Target, the transcriptional regulator MraZ from Verrucomicrobiota (possibly a single domain of it): MPGLVVKADSMSPFMGEYRHRLEQNRVTLPGRWRQATTTKAFVLALWPVGVDQHLLALPPGWWAKLLSKTSEGELTDDELAATERVLGGSVAWVELDNAGRLALPEHMVSRAGIAGEVVLVGRLDKFELWEPQRYAEVLQESRKIASSVLKRLKI

Starting design, a 65-residue helical minibinder: SEEEEDNEAKAGLLIIAVVLSIRLKKRGLEKEAEEVIEVVVKAMEEGKSANEIGKALFKILEKVM

Predicted starting complex, target first:
Amino acid sequence: MPGLVVKADSMSPFMGEYRHRLEQNRVTLPGRWRQATTTKAFVLALWPVGVDQHLLALPPGWWAKLLSKTSEGELTDDELAATERVLGGSVAWVELDNAGRLALPEHMVSRAGIAGEVVLVGRLDKFELWEPQRYAEVLQESRKIASSVLKRLKI
Amino acid sequence: SEEEEDNEAKAGLLIIAVVLSIRLKKRGLEKEAEEVIEVVVKAMEEGKSANEIGKALFKILEKVM
């Protein structure tokens, strides 16, 4: 595997789907994800904004890209203030502990509907955390949409 | 706990950094806006404390005041 070792600068470190039990609101990241990144922290967000259907975990590279593009800036002062208010209640700074676990803030876990078990879903450059039943329902709908897209692309 | 308080402070500093970056870009200060983003990214990569993040952001603010 020498020429295929995933390095700290991997472009798509988060692949796969993993089920874990939360232990004191902590969840272990898969070893493959931890090997693919050197970050010690993620920004955790309730997502979609205002819906709180799941949690979204954003590594530094993704977050830096988002921040650099938000100020192409057609936001009015009122729109910025509204966004600040929502972000203040909807994001958190979370860090990996020595065991490779993320400590999830209880209020965010509760608002995302996560109680005992969580599904970690890779989205290539970011990942999601879901209540398992809710994810199963969304995945069924996602499969229908993806099938339609692939048919349009002739495959 | 002190860890929880530090992380809450970092979340607040993240929001401040986002707002500051946007406002600096609106003023045409793109280099300084990028420096603000770099403080956040470096803190995430290296595990900086809230105090370290705040000091770094304050140095940028001093340059643009």

The site combines target strand residues (Ala41 to Val43, Val91 to Trp93, Glu95), helical residues (Pro60, Trp63, Ala64, Leu67, Glu84, Leu87) and nearby loops (Thr39, Lys40, Leu75). The starting design meets it with helix 1 and helix 2. All structures here are models, and every effect on binding is a prediction drawn from them, not a measurement. Mutations always refer to the binder.

Round 1 combines K10A, M44I and E45M. In helix 1, Lys10 packs on target Trp93 and forms a salt bridge with target Glu95. In helix 2, Glu45 touches target Pro60, while Met44 lies against target Ala41 to Val43, Pro59, Pro60, Trp63 and Trp93 and hydrogen-bonds with the target's Thr39 to Ala41 backbone. Predicted affinity stands below that of the starting design, which remains the running best. The variant has no reliable placement, and the loss cannot be assigned to one mutation.

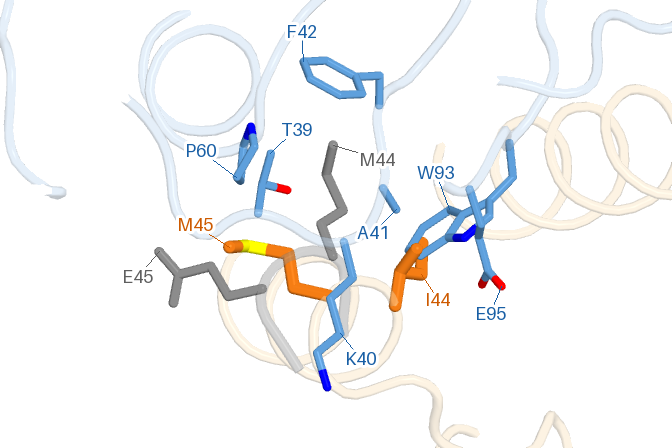
M44I and E45M laid onto the earlier pose near target Lys40, Phe42 and Pro60, with old side chains gray, new ones orange and target residues blue. Throughout, dashed lines are the polar contacts of just the one model drawn; the text follows the consensus of the predictions, so the two can differ.

Round 2 makes V18F, I37E and M44E. Val18 (helix 1) touches target Leu67, Ile37 (helix 2) touches target Ala64, Leu67 and Ser68, and Met44 fills the pocket just described. Binding probably deteriorates, and the model cannot settle on a pose. Placing carboxylates against largely nonpolar surface is a plausible cause, though the bulk of binder Phe18 may contribute.

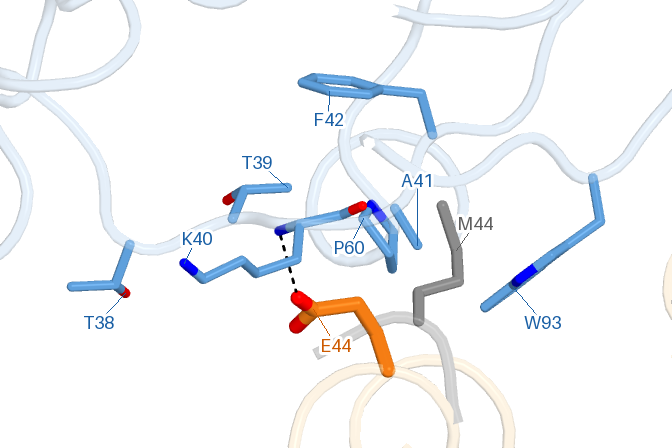
M44E near target Ala41, Phe42, Pro60 and Trp93.

Round 3 tests L14I in helix 1, where leucine packs against target Val43 and Trp63. Modelled binding stays roughly put, and the mutation is not kept. Isoleucine retains target Trp63 and exchanges Val43 for Trp93, while binder Asn7, Ala11 and Val18 pick up target Trp93, Ala92 and Leu66, respectively. The isomer seems to redistribute packing without net gain.

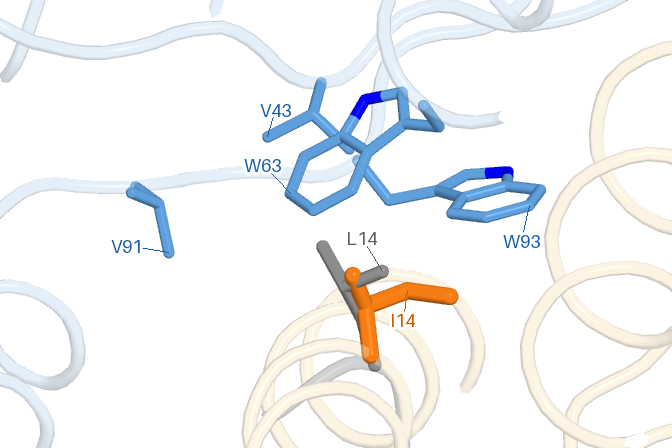
L14I among target Val43, Trp63, Val91 and Trp93.

Round 4 makes M44L alone, replacing the methionine between the target's Ala41 to Val43 strand and its Pro60 and Trp63. The mutation is predicted to hurt binding and is dropped. No dependable pose emerges. In this background, a shorter, branched side chain may fit the pocket less well.

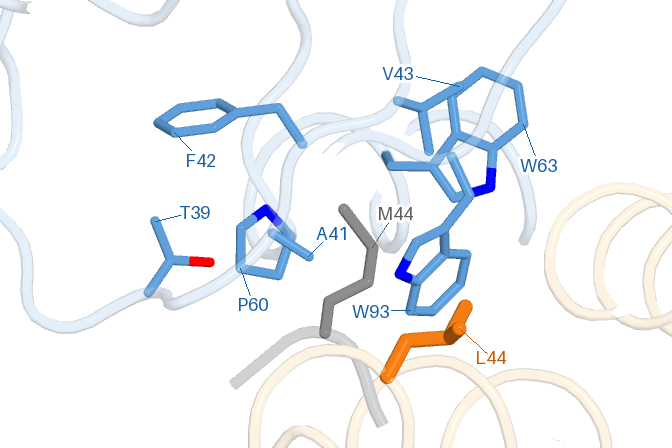
M44L laid onto the earlier pose, near target Phe42, Val43, Pro60 and Trp63.

Round 5 pairs M44L with V40I. Val40, a turn before Met44 in helix 2, only grazes target Trp63 and Trp93. The predicted outcome is a large improvement, and this variant becomes the running best. Binder Ile40 packs on target Trp93. Binder Leu44 keeps most of the pocket and the backbone hydrogen bonds to target Lys40 and Ala41, losing Thr39 and Pro59. Binder Asn7 and Val18 gain target Trp93 and Leu66, and binder Lys25 hydrogen-bonds to the backbone of target Leu67. Comparison with round 4 shows that V40I makes the difference when leucine is present, perhaps by filling space beside it. V40I is not tested alone.

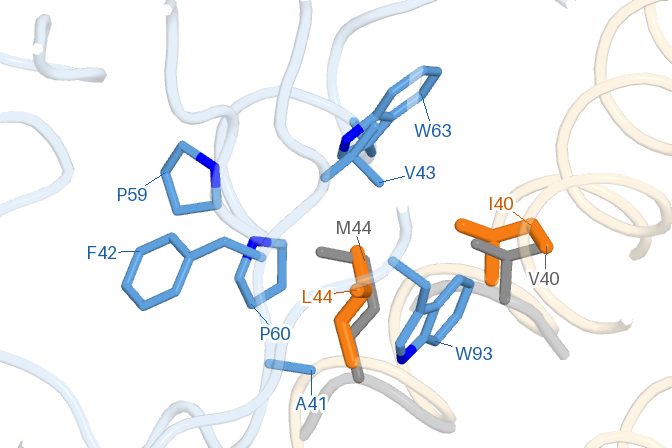
M44L and V40I near target Val43, Pro60, Trp63 and Trp93.

Round 6 introduces K10R, V41I and L44M. Lys10 contacts target Trp93 and Glu95, Val41 (helix 2) rests on target Trp63 and Ala64, and Leu44 occupies the pocket. Computed affinity falls far below that of the running best. Binder Arg10 and Ile41 keep their predecessors' partners, and binder Met44 even recovers target Thr39 and Pro59, so the contacts do not explain the loss.

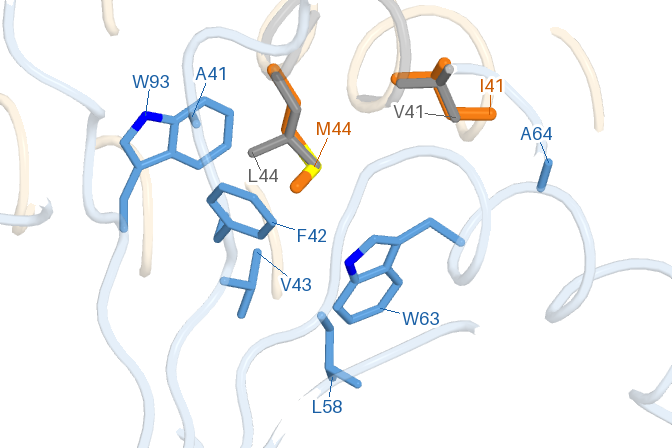
L44M and V41I near target Phe42, Val43, Trp63 and Ala64.

Round 7 makes N7L and I15V in helix 1. Asn7 touches target Trp93, and Ile15 packs on target Glu84, Leu87 and Val91. Binding probably persists about unchanged, and the running best stays. Binder Leu7 adds packing on target Glu95, whereas binder Val15 holds only target Leu87. A gain and a loss may cancel, or both may matter little.

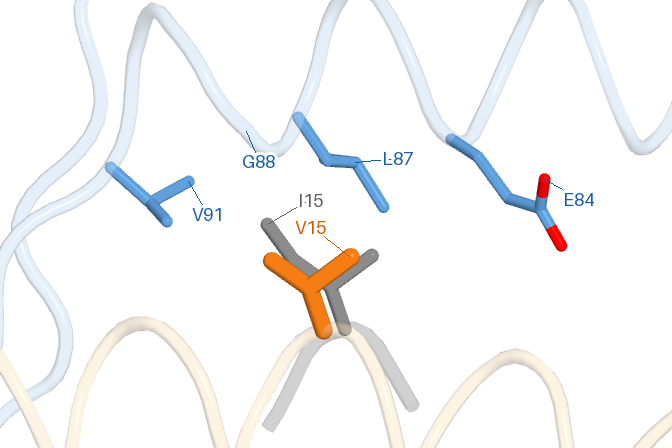
I15V beside target Glu84, Leu87 and Val91.

Round 8 tests A43F in helix 2, where alanine sits against target Trp93. Predicted binding goes down sharply, and the binder has no convincing placement. The likely reason is that a phenyl ring cannot fit where a methyl group already meets the indole.

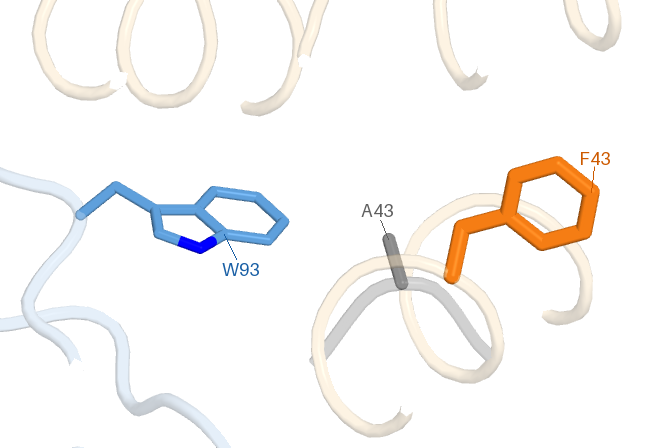
A43F laid onto the earlier pose beside target Trp93.

Round 9 makes K10L, replacing the lysine that packs on target Trp93 and pairs with target Glu95. The mutation is computed to hurt binding badly. Leucine keeps the tryptophan contact but cannot form the salt bridge. Binder Asn7 and Ile22 lose target Trp93 and Leu75, although binder Lys26 gains a salt bridge to target Asp77 and binder Glu3 moves away from the like charge of target Glu95. The missing ion pair may be part of the cause, along with shifted packing.

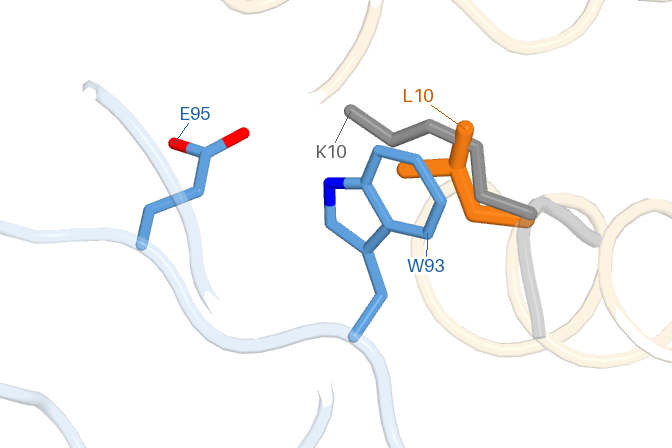
K10L beside target Trp93 and Glu95.

Round 10 combines A11I, K25R and A43Q. In helix 1, Ala11 touches target Ala92, and Lys25 packs on target Leu67 and hydrogen-bonds to its backbone. Ala43 touches target Trp93. The predicted outcome is a large loss, with no trustworthy pose. Crowding at either former alanine would fit, as in round 8, but no mutation is isolated.

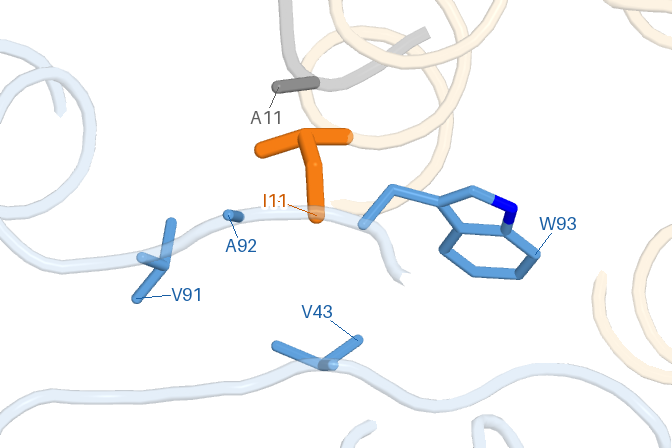
A11I near target Val91, Ala92 and Trp93.

Round 11 tests A33G in helix 2, where alanine only brushes target Leu67. Expected affinity stands far below that of the running best, and the model finds no clear pose. So marginal a contact hardly explains this; glycine may instead destabilize the helix.

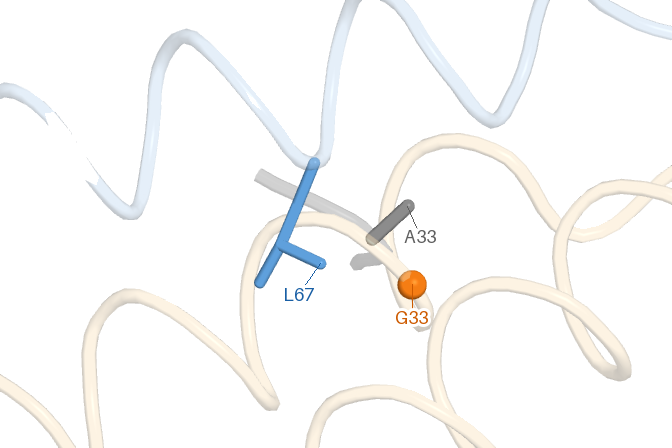
A33G near target Leu67.

Round 12 makes E45L. Glu45 packs on target Pro60 and shares a backbone hydrogen bond with target Lys40. Binding probably deteriorates greatly, and the placement is uncertain. Leucine could make the same backbone bond, so the cause is unclear, though this position may prefer a polar side chain.

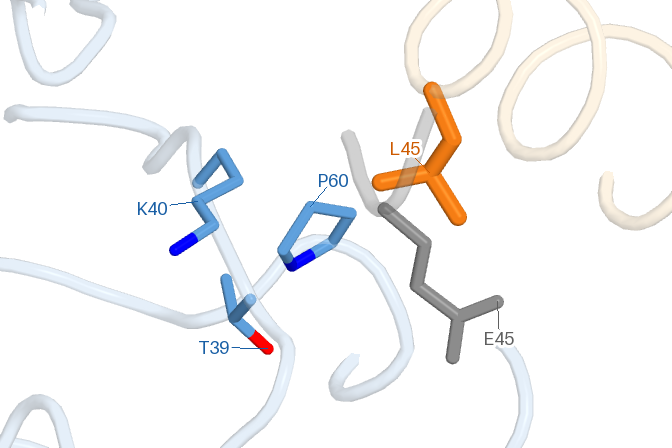
E45L near target Thr39, Lys40 and Pro60.

Round 13 makes K10R alone, at the lysine contacting target Trp93 and Glu95. Modelled binding goes down steeply. Arginine keeps both interactions. Binder Lys26 gains target Asp77 and binder Ile37 gains target Ala64 and Leu66, but binder Ile22 loses target Leu75, as with K10L. Charge alone appears insufficient, and the shape of lysine may help position helix 1. This mutation could also account for round 6.

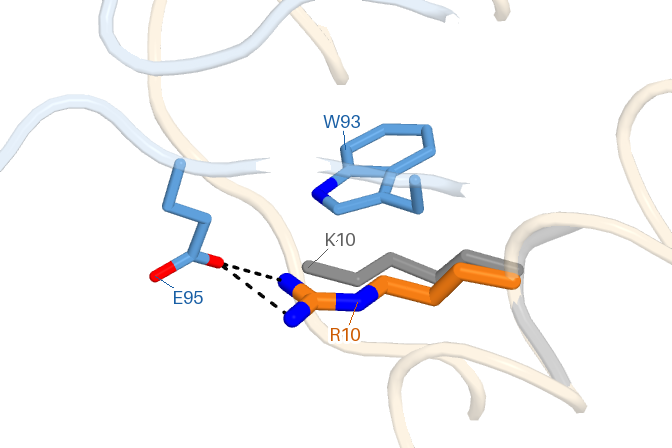
K10R beside target Trp93 and Glu95.

Round 14 introduces I15F, R23M and I37W. Ile15 packs on target Glu84, Leu87 and Val91, Arg23 (helix 1) lightly touches target Asp77 and Leu80, and Ile37 contacts target Leu67. Together the mutations are predicted to hurt binding severely, leaving no reliable pose. The new aromatic rings may be too large, though the lost charge could also matter.

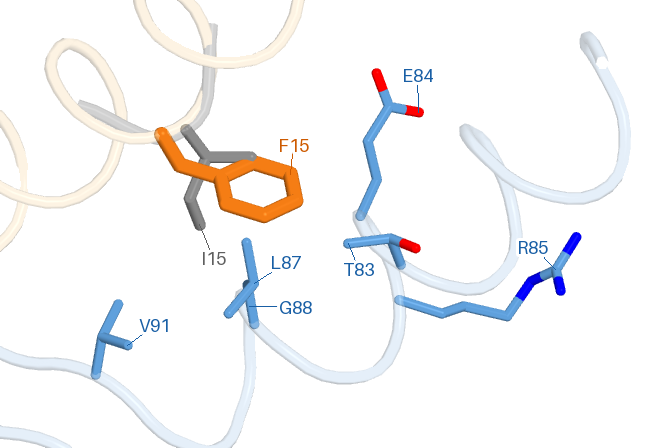
I15F laid onto the earlier pose near target Glu84, Leu87, Gly88 and Val91.

Round 15 combines V18Y, I40W and L44V. Val18 packs on target Trp63 and Leu66, Ile40 on target Trp93, and Leu44 in the pocket. The computed outcome is a large loss, and no pose is well supported. The rings may crowd the target's tryptophans while valine underfills the pocket, but these effects cannot be separated.

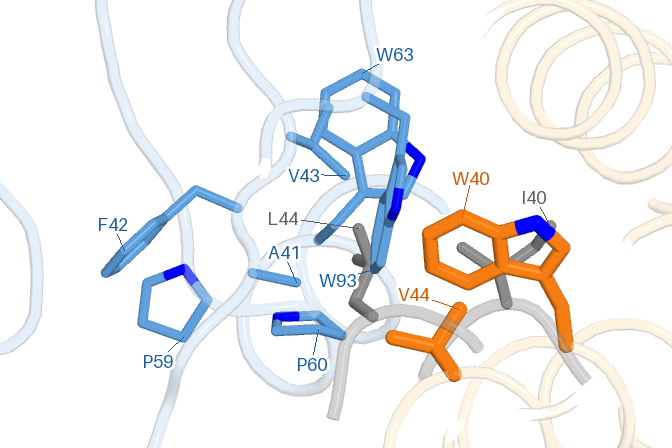
L44V and I40W near target Val43, Pro60, Trp63 and Trp93.

Round 16 makes E3Y, N7L and V18L, all in helix 1. Glu3 lies near the like-charged target Glu95, Asn7 touches target Trp93, and Val18 contacts target Trp63 and Leu66. Predicted affinity stands above that of the running best, and all three mutations are carried forward. Binder Tyr3 packs on and hydrogen-bonds to target Glu95, binder Leu7 covers target Trp93 and Glu95, and binder Leu18 only skims target Leu66 and Leu87. Replacing repulsion with a hydrogen bond plausibly helps, although no mutation can take sole credit.

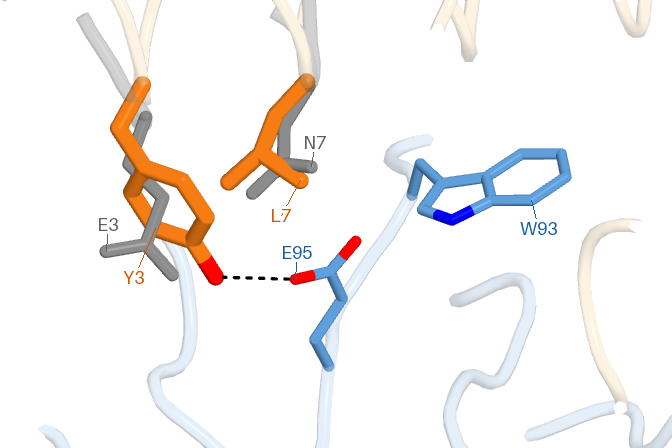
N7L and E3Y beside target Trp93 and Glu95.

Round 17 tests Y3M with K25D. Tyr3 bonds to target Glu95, and Lys25 touches target Ser71 and hydrogen-bonds to the backbone of target Leu67. Binding probably deteriorates greatly. Binder Met3 makes no stable contact, and binder Asp25 keeps only target Ser71. Binder Ile15 and Lys26 lose target Glu84 and Leu75, and binder Asp6 nears the like charge of target Glu95, despite new packing on target Leu67 and Leu80. Neither new side chain is a suitable hydrogen-bond donor, which may loosen both ends of helix 1.

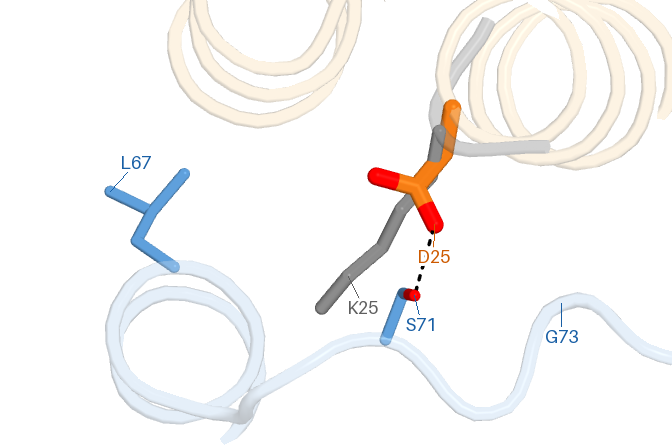
K25D near target Leu67, Ser71 and Gly73.

Round 18 makes I15M, where isoleucine packs on target Glu84, Leu87 and Val91. Computed binding goes down, and the mutation is dropped. Methionine loses target Glu84, while binder Lys26 gains a salt bridge to target Asp77. Valine also lost that packing in round 7, alongside N7L, without a net cost, so the flexibility or unbranched shape of methionine may matter more.

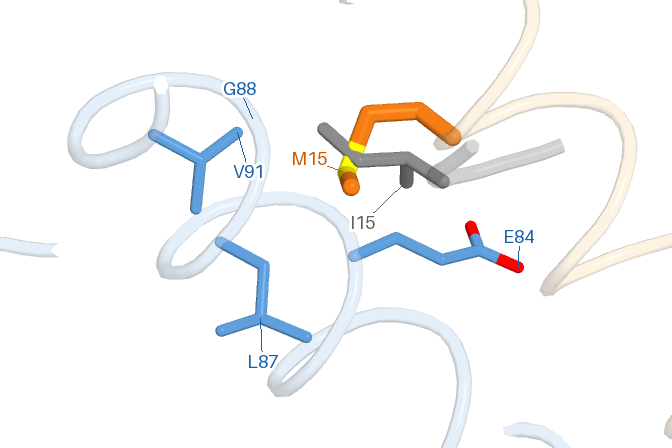
I15M beside target Glu84, Leu87 and Val91.

Round 19 tests L14A, at the leucine touching target Val43 and Trp63. The mutation is predicted to help binding and is kept. Alanine contacts target Trp63 and Trp93. Binder Ala11, Leu18 and Val19 gain packing on target Val91, Leu66 and Leu80, respectively, while binder Glu45 loses its backbone bond to target Lys40. Isoleucine made the same exchange of partners without benefit in round 3, so the smaller size may be what lets helix 1 settle closer.

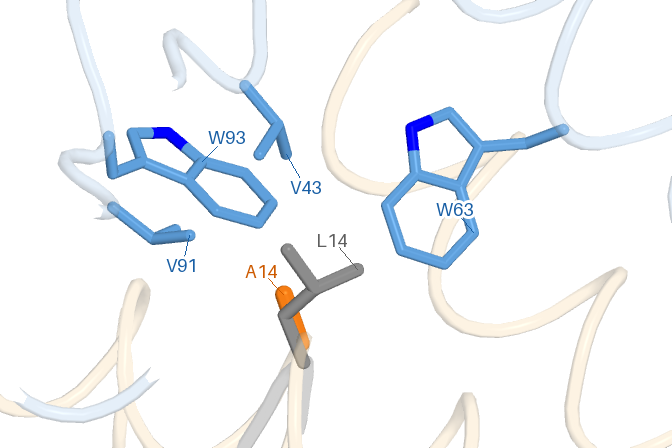
L14A among target Val43, Trp63, Val91 and Trp93.

The best design overall carries E3Y, N7L, L14A, V18L, V40I and M44L. It has a confidently modelled interface and is predicted to bind far better than the starting design.

Final sequence: SEYEEDLEAKAGLAIIALVLSIRLKKRGLEKEAEEVIEVIVKALEEGKSANEIGKALFKILEKVM

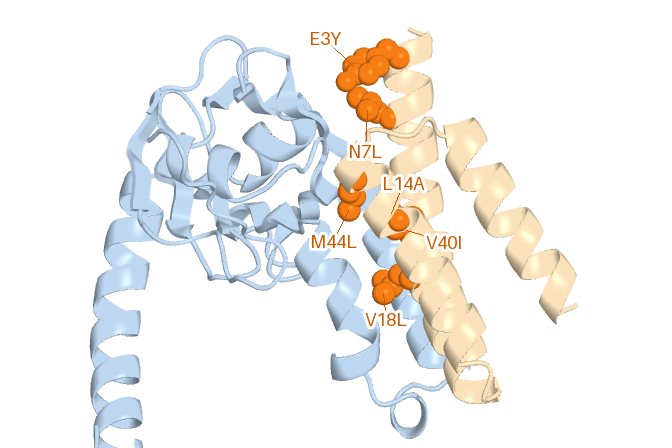
The final complex, with the target pale blue, the binder pale orange and side chains that differ from the start as orange spheres.

The predictions favor a closely fitted aliphatic surface around target Trp63 and Trp93. Binder Leu44 fills the pocket beside the target's Ala41 to Val43 strand and hydrogen-bonds to its backbone, but is favored only in the company of binder Ile40. Alanine suits binder positions 14 and 43, and possibly 11. A β-branched residue suits binder position 15, against target Leu87 and Val91, and binder Leu18, Val19, Ile22, Ile37 and Val41 extend the nonpolar face.

At the edges, the models favor specific polar partners. Target Glu95 is best served by binder Lys10, accompanied by Tyr3 and Leu7. At the other end of helix 1, binder Lys25 bonds to the backbone of target Leu67 and Thr70, and binder Lys26 engages target Leu75 and Asp77. Binder Glu45 is worth retaining beside target Pro60.

The predictions disfavor arginine or leucine at binder position 10, methionine at 15, glycine at 33, phenylalanine at 43 and leucine at 45. Evidence from combined mutations also argues, less firmly, against aromatic rings at binder positions 15, 18, 37 and 40 and acidic residues at 3, 25, 37 and 44.